# Designing a Minibinder Against a DUF4625 Domain: Notebook

## The target and its site

The target is a DUF4625 domain-containing protein from Flavobacteriaceae; the sequence here may be one domain of it. DUF marks a domain of unknown function.

Target sequence: MSMKCEEDAPREGEDADNAGPVITINTPSANAVFYTDGGVDSPDYIVITADATDDSKIDMGSVTVYNDSGMQVEYYEETSSTQNGISIIDIYTSFRTIQPGNYTLEFKFEDILGNSSTVTRNVTCEYSEPSGGTDG

The binder is a 73-residue minibinder built from three helices.

Starting design: EEEEEYFSFKDMIEEIKKIAKENEDKLSKESYEELRKFIREMLGALAKGPPEERYKNYMKVLDKIRKIIEESQ

This is the structural model for those sequences.
Amino acid sequence: MSMKCEEDAPREGEDADNAGPVITINTPSANAVFYTDGGVDSPDYIVITADATDDSKIDMGSVTVYNDSGMQVEYYEETSSTQNGISIIDIYTSFRTIQPGNYTLEFKFEDILGNSSTVTRNVTCEYSEPSGGTDG
Amino acid sequence: EEEEEYFSFKDMIEEIKKIAKENEDKLSKESYEELRKFIREMLGALAKGPPEERYKNYMKVLDKIRKIIEESQ
């Protein structure tokens, strides 16, 4: 399997830690549930907020939303102001859909040295009938 | 009334984010952290409810954000 497999000795990875940014997902909660009425009424939005920190400056962060089939259905990207040496970056965005199902949020942040980190969070969209009978 | 379809929840988020980023350097670390917390809470509240009500609440959120920034200088 190892076509270029001669690097058996980790010469640098022993200390310099190639770990990417540390990711914190603020929302949504793991396995959060949100609702759609099929687009007839206002479906719920799910709010997506996350941040990452790193010893090196963070260059960019993104969240990609995949549906049950593994297809990308949403993408959002944020870049940091690297000229200030910022070690933290925030994502603020949202997602909604008219298709019930499981969705995977993939968060990826990359520092200016090329190290990256990826974290996923699963959420579920359920169908909910529009509330229309109460007139309240 | 049809004009409000161009100002989606994502547009609201982008405007709020823009204001915060443009003023980050003018705020103390503590004030900026408080602003970030406020924004997260407000986005959660704005995400629910009918579009017309969301827009009215969005305008109030913008006003509060601007006041927070102003009072922190």
């Amino acid at each position: 399997m190892s076509m270029k497999c001669e690097e058996d000795a980790p010469r640098e990875g022993e200390d310099a830690d190639n770990a990417g940014p540390v990711i914190t997902i603020n929302t949504p909660s793991a396995n959060a549930v949100f609702y759609t009425d099929g687009g007839v009424d206002s479906p719920d939005y799910i709010v997506i907020t996350a941040d990452a920190t790193d010893d090196s400056k963070i260059d960019m962060g993104s969240v990609t939303v995949y549906n049950d089939s593994g297809m990308q259905v949403e993408y959002y990207e944020e870049t940091s102001s690297t000229q200030n040496g910022i070690s933290i970056i925030d994502i603020y965005t949202s997602f909604r859909t008219i298709q019930p199902g499981n969705y995977t949020l993939e968060f990826k942040f990359e520092d200016i040295l090329g190290n990256s980190s990826t974290v996923t969070r699963n959420v579920t969209c359920e169908y909910s009938e529009p509330s229309g009978g109460t007139d309240g | 009334e049809e004009e409000e379809e161009y100002f989606s929840f994502k547009d609201m988020i982008e405007e709020i984010k823009k204001i915060a980023k443009e003023n980050e350097d003018k705020l103390s670390k503590e004030s900026y952290e408080e602003l970030r917390k406020f924004i997260r809470e407000m986005l959660g509240a704005l995400a629910k409810g009918p579009p017309e009500e969301r827009y009215k609440n969005y305008m109030k959120v913008l006003d509060k954000i601007r006041k927070i920034i102003e009072e922190s200088q």

The site lies mostly on target strands, with Y45 contributing from a loop. It mixes three kinds of surface: aromatic rings (Y45, Y76, Y92), acids (D51, E74, E78, D90) and small or polar residues such as N26, V47, T49, T93 and S94.

The starting binder meets it mainly with helices 1 and 2. On helix 1, F9 sits against target Y45, V47 and S94, and I13 against Y92 and T93. K10 forms a salt bridge with E74, K17 and K21 both pair with E78, and K17 also hydrogen-bonds to Y76 and rests on Y92. On helix 2, R36 pairs with D51 and D90, R40 covers N26 and T49, I39 lies against Y92, and L43 reaches V47 and Y92. Helix 3 adds only R54, against Y45.

Every structure and every outcome below is a computer prediction, not a measurement, and whether any of these designs really binds is unknown. Each design is compared with the parent, the best-ranked design at that point.

## E1L/G44L

This design changes E1, in the loop before helix 1, and G44, on helix 2. It is predicted to bind far more tightly than the starting design and becomes the parent. Residue 1 has no steady contact with the target before or after. At position 44, glycine only grazes target V47, while leucine lies against both T27 and V47. The likely reason is the added nonpolar surface at position 44, though the two mutations are not tested apart, so E1L may also contribute.

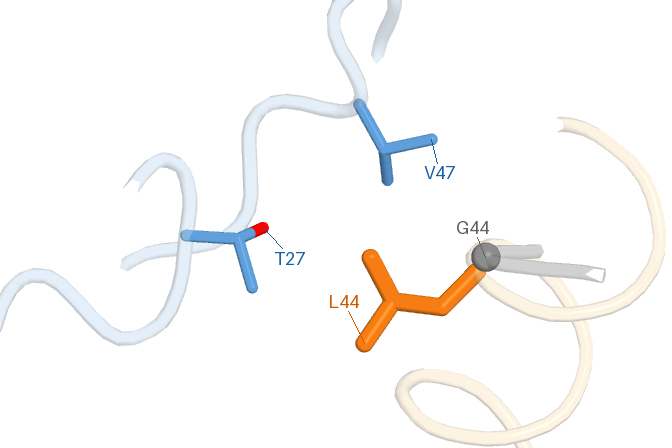
Close-up of G44L, with the old side chain in gray, the new one in orange and target residues T27 and V47 in blue. In every panel, a dashed line is a polar contact in that particular model; only those that persist from model to model count as bonds in the text.

## R40N

This mutation replaces an arginine in the middle of helix 2 with asparagine. It is predicted to weaken binding severely, and the parent stays. In the parent, R40 lies across target N26, T49 and Y92; N40 keeps only N26. The binder also settles differently on the target. F9 loses Y45 and S94, and K10 loses its salt bridge with E74. New contacts appear, including a salt bridge from K48 to target D44, but they do not seem to compensate. Asparagine is much shorter than arginine and uncharged, which probably explains why it covers less.

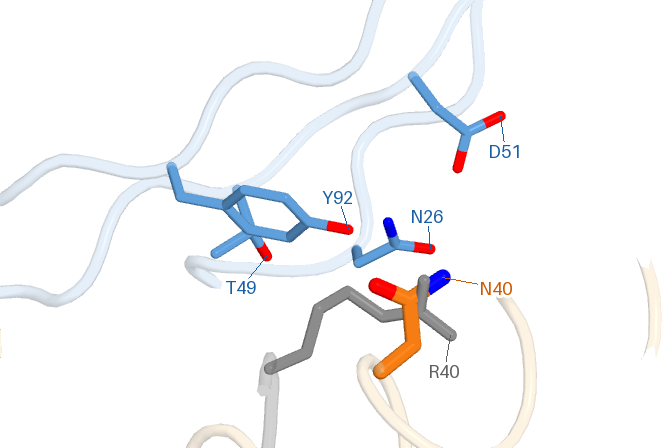
Close-up of R40N, with target residues N26, T49, D51 and Y92.

## E24L/L43T

Here E24, near the end of helix 1, becomes leucine, and L43, on helix 2, becomes threonine. The pair ranks far lower than the parent and is not carried forward. E24 rests on target T82, whereas L24 makes only faint contact with I86. L43 sits against the ring of Y92; T43 touches T49 instead. Elsewhere, the salt bridges from K10 to E74 and from R36 to D51 disappear, and I13 loses T93. K17 gains a hydrogen bond to the backbone of D90, and F9 and Y32 each pick up a contact. Threonine is smaller and more polar than leucine, so it may suit Y92 less well, but the two mutations cannot be separated.

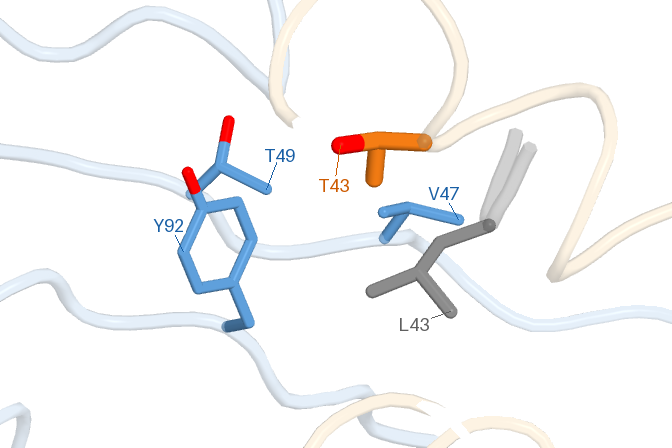
Close-up of L43T, with target residues V47, T49 and Y92.

## E70K

This mutation reverses a charge on helix 3, turning glutamate into lysine. It is expected to reduce affinity, and the parent is unchanged. Neither side chain makes steady contact with the target, and no other contact changes. The contacts therefore do not explain the result.

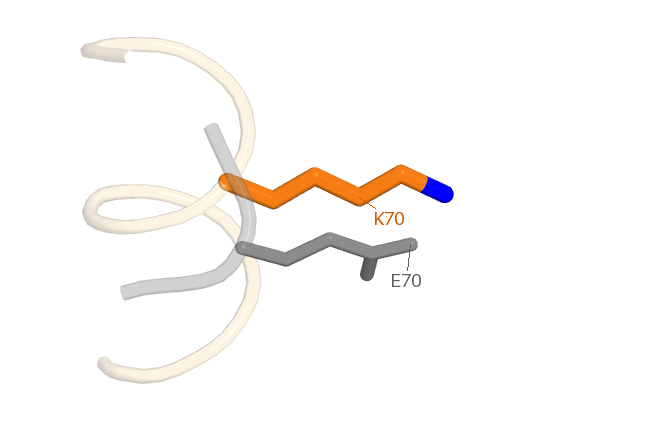
Close-up of E70K; no target residue is close enough to be drawn.

## F9I

F9, on helix 1, becomes isoleucine. The change is predicted to be strongly deleterious, so F9 stays in the parent. The phenylalanine sits against target Y45, V47 and S94; isoleucine holds on to Y45 alone. Both side chains are nonpolar, so greasiness by itself is not enough here. The smaller, non-aromatic side chain probably fills less of this patch.

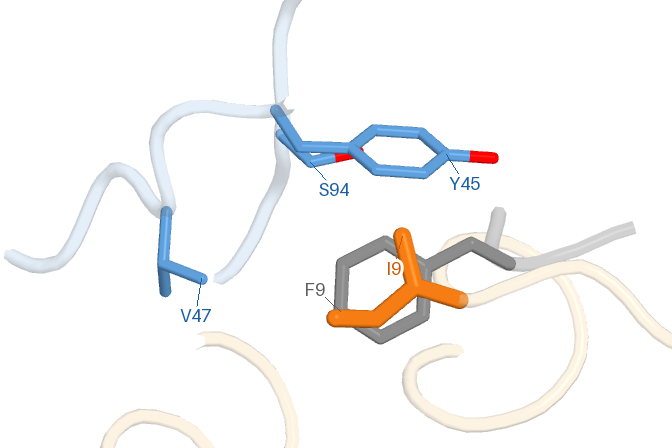
Close-up of F9I, with target residues Y45, V47 and S94.

## K17L/E24K

Two helix 1 residues change together: K17 to leucine and E24 to lysine. The design is predicted to bind more weakly, and the parent stays. K17 hydrogen-bonds to target Y76, pairs with E78 and rests on Y92; L17 keeps only Y92. E24 gives up T82, and K24 has just light contact with S81, N84 and I86. The backbone of R36 gains a hydrogen bond to Y92. Leucine has no charge to offer E78, a plausible cost, but E24K may share the blame.

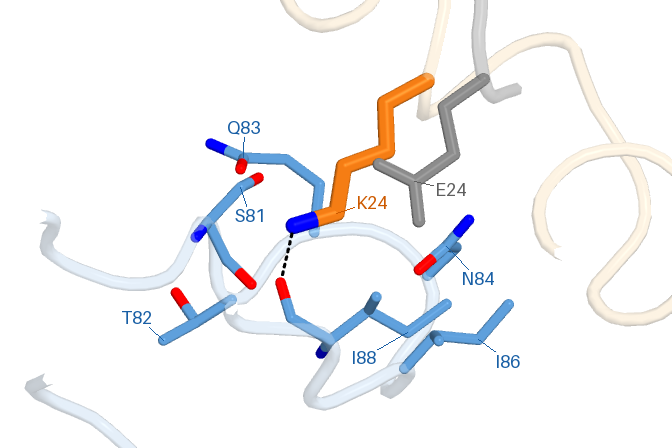
Close-up of E24K, with target residues S81, T82, Q83, N84, I86 and I88.

## D25Q/R40L

This design swaps D25, at the end of helix 1, for glutamine and R40, on helix 2, for leucine. It ranks far lower, and neither mutation is kept. D25 has only slight contact with target N84, and Q25 has none that is steady. R40 spans N26, T49 and Y92, while L40 touches T49 alone. K10 gains a hydrogen bond to the backbone of S94, which does not appear to make up the difference. The smaller, uncharged leucine covers less of the polar surface, a likely factor, though D25Q is not ruled out.

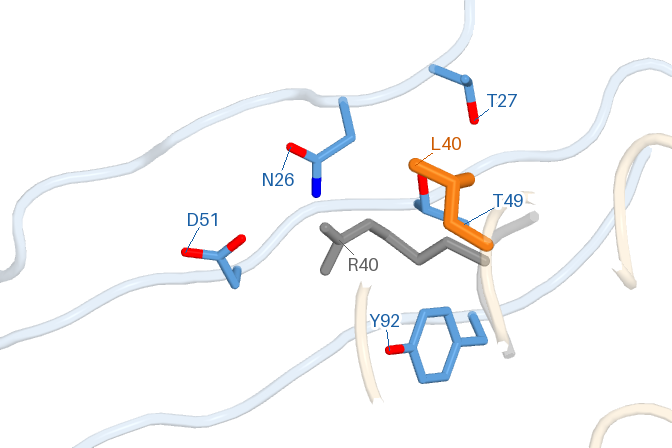
Close-up of R40L, with target residues N26, T27, T49, D51 and Y92.

## K17H

K17, on helix 1, becomes histidine. This is predicted to strengthen binding, and the mutation joins E1L and G44L in the new parent. The lysine's hydrogen bond to target Y76 and salt bridge with E78 are gone. In their place, H17 lies against E78, D90 and Y92, and neighboring K21 now also rests on E78. Histidine's flat aromatic ring may suit the Y92 surface while staying polar enough to sit beside two acids.

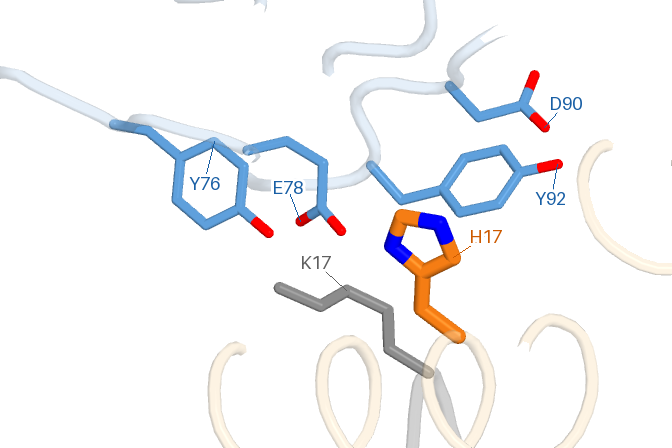
Close-up of K17H, with target residues Y76, E78, D90 and Y92.

## A20L

A20, on helix 1, becomes the larger leucine. Binding is predicted to weaken greatly, and alanine stays in the parent. A20 makes no steady contact with the target, whereas L20 reaches Y92. That gain comes with losses on helix 2: R36 no longer lies against I88 and D90, and L44 loses T27. The extra bulk may disturb better contacts nearby.

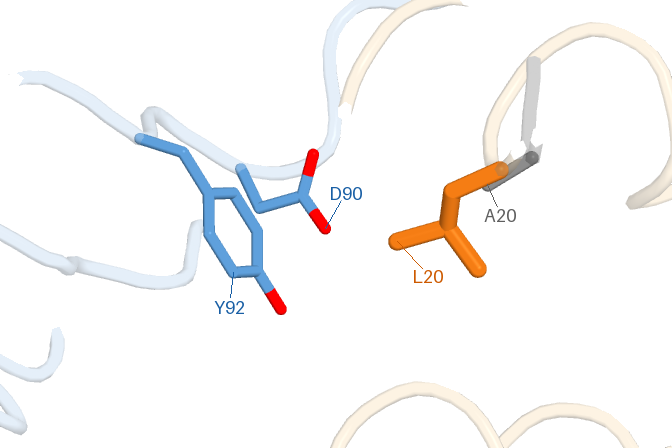
Close-up of A20L, with target residues D90 and Y92.

## M42G/K67A

M42, on helix 2, becomes glycine, and K67, on helix 3, becomes alanine. Together they are expected to reduce affinity, so the parent is kept. None of the four side chains has steady contact with the target, and the rest of the interface is unchanged. The contacts give no reason for the drop, nor do they show which mutation matters.

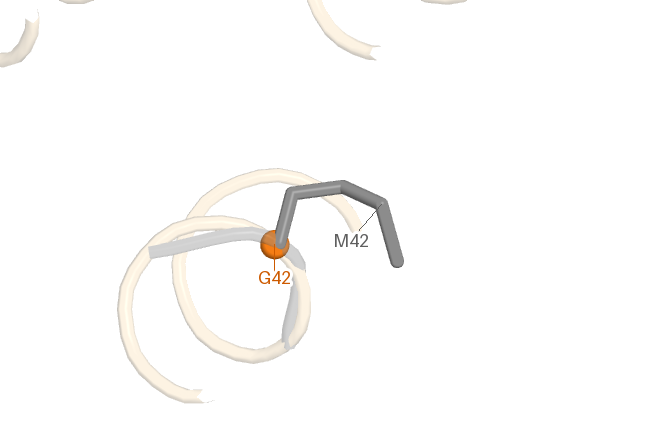
Close-up of M42G; no target residue is close enough to be drawn.

## K21R/R40V

K21, on helix 1, becomes arginine, and R40, on helix 2, becomes valine. The design ranks lower than the parent and is set aside. R21 keeps the salt bridge with target E78 and adds a hydrogen bond to S80, so the charge pairing survives. V40 holds T49 but loses N26. E24 gains T82, while R36 trades I88 for D51. Valine's short, nonpolar side chain is a likely weakness beside N26, although K21R has not been tested alone.

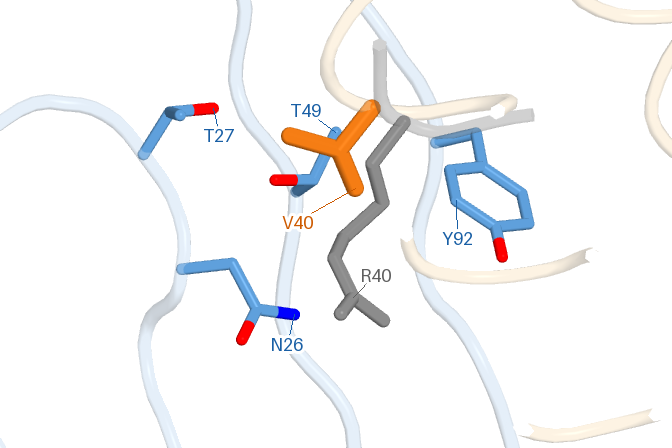
Close-up of R40V, with target residues N26, T27, T49 and Y92.

## F38I/R40T

Both mutations are on helix 2: F38 to isoleucine and R40 to threonine. The pair is predicted to weaken binding, and the parent stays. Residue 38 has no steady contact with the target in either form. T40 keeps T49 but gives up N26. R36 gains a contact with D51, and K21 no longer rests on E78. Threonine is polar but much shorter than arginine, which may limit its reach; the share due to F38I is unknown.

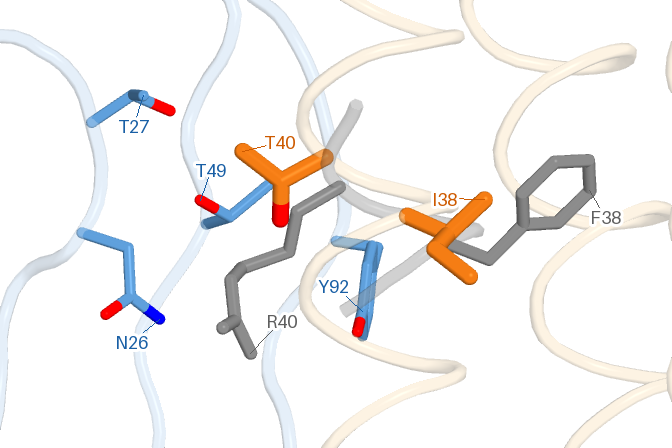
Close-up of R40T and F38I, with target residues N26, T27, T49 and Y92.

## E15V

E15, on helix 1, becomes valine. The mutation is predicted to be neutral, and the parent is left as it is. Neither side chain has steady contact with the target, and no other contact changes, which fits the result.

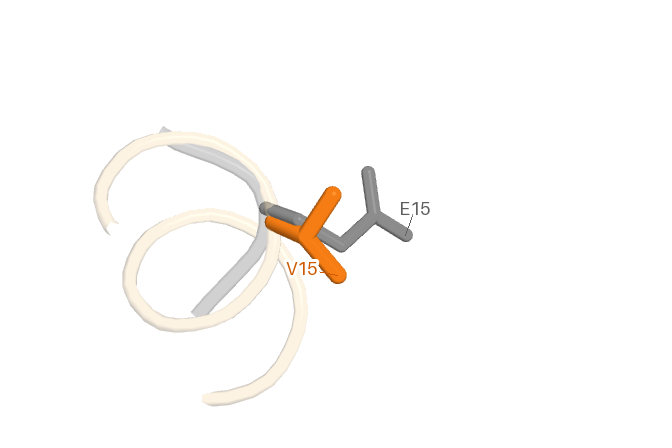
Close-up of E15V; no target residue is close enough to be drawn.

## R40T

This design makes the threonine mutation at position 40 by itself. It is predicted to be strongly deleterious, and arginine remains. T40 has only faint contact with target T27, T49 and Y92, and R36 loses I88. The loss of size and charge again offers a plausible reason. The drop is larger than for F38I/R40T, so threonine is costly without any help from a second mutation. Why the pair fares less badly is unclear.

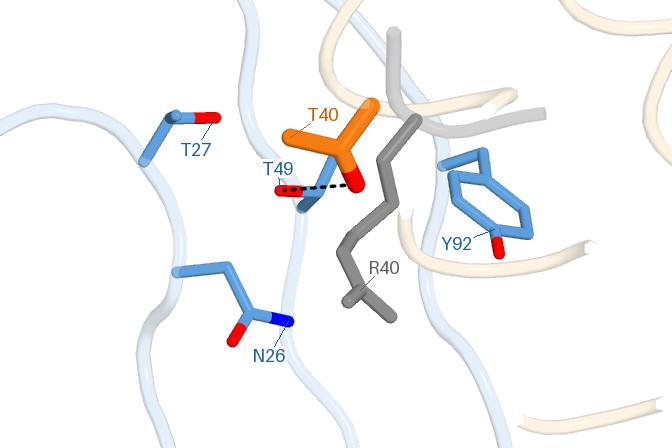
Close-up of R40T, with target residues N26, T27, T49 and Y92.

## E3M/E15V

E3, in the loop before helix 1, becomes methionine, alongside E15V on helix 1. The pair ranks level with the parent, which is retained. Neither position has steady contact with the target before or after. R36 loses its contact with I88, with no visible penalty in the prediction.

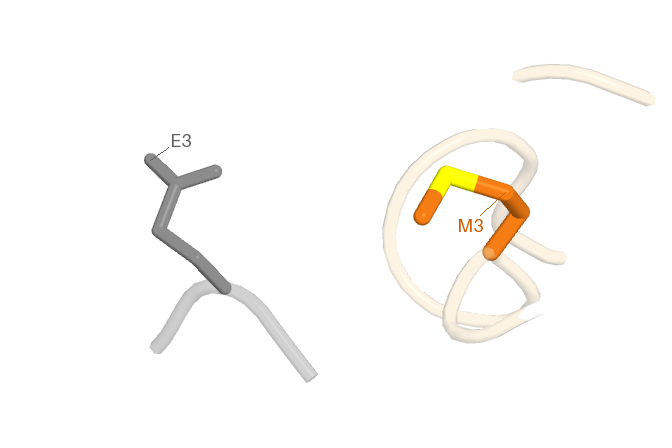
Close-up of E3M, with the old binder laid onto the new pose; no target residue is close enough to be drawn.

## K29S

K29, near the start of helix 2, becomes serine. Predicted affinity is essentially unchanged, and the parent stands. Neither the lysine nor the serine makes steady contact with the target, and the interface stays the same.

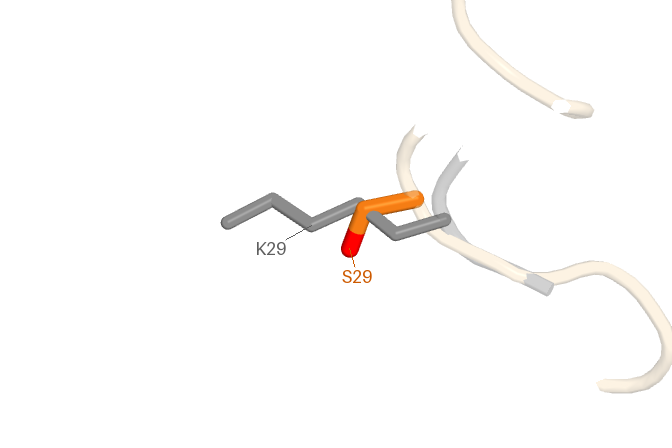
Close-up of K29S; no target residue is close enough to be drawn.

## The best design

The best-ranked design carries E1L, K17H and G44L, and is predicted to bind far more tightly than the starting design.

Final design: LEEEEYFSFKDMIEEIHKIAKENEDKLSKESYEELRKFIREMLLALAKGPPEERYKNYMKVLDKIRKIIEESQ

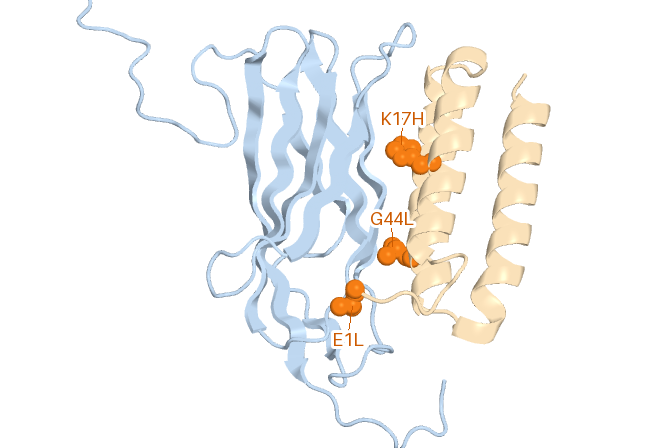
The whole complex, with the target in pale blue, the binder in pale orange and the side chains that differ from the start shown as orange spheres.

## What this target wants from a binder

The predictions favor a binder that lays helices 1 and 2 across the strands, matching nonpolar side chains to V47 and the tyrosines, and basic ones to the acids.

Position 9 favors a large aromatic: phenylalanine covers Y45, V47 and S94, and isoleucine does not. Position 17 favors histidine over lysine beside E78, D90 and Y92. Leucine there fares worse, though only alongside E24K.

Position 40 gives the most consistent lesson. Arginine covers N26 and T49, and every design replacing it, with asparagine, leucine, valine or threonine, ranks lower. Asparagine and threonine do so as single mutations.

Leucine looks useful at 44, against T27 and V47, and at 43, against V47 and Y92, but both were tested only in pairs. I13 and I39 against Y92, K10 with E74, and R36 with D51 and D90 recur in the best design, though none was mutated. A basic residue at 21 can pair with E78.

The main things to avoid are short side chains at 40 and added bulk at 20, where a new contact with Y92 comes at the expense of others. Positions away from the target still need care: E70K is predicted to hurt without touching it, as is the M42G/K67A pair. E15V and K29S, by contrast, appear to be tolerated.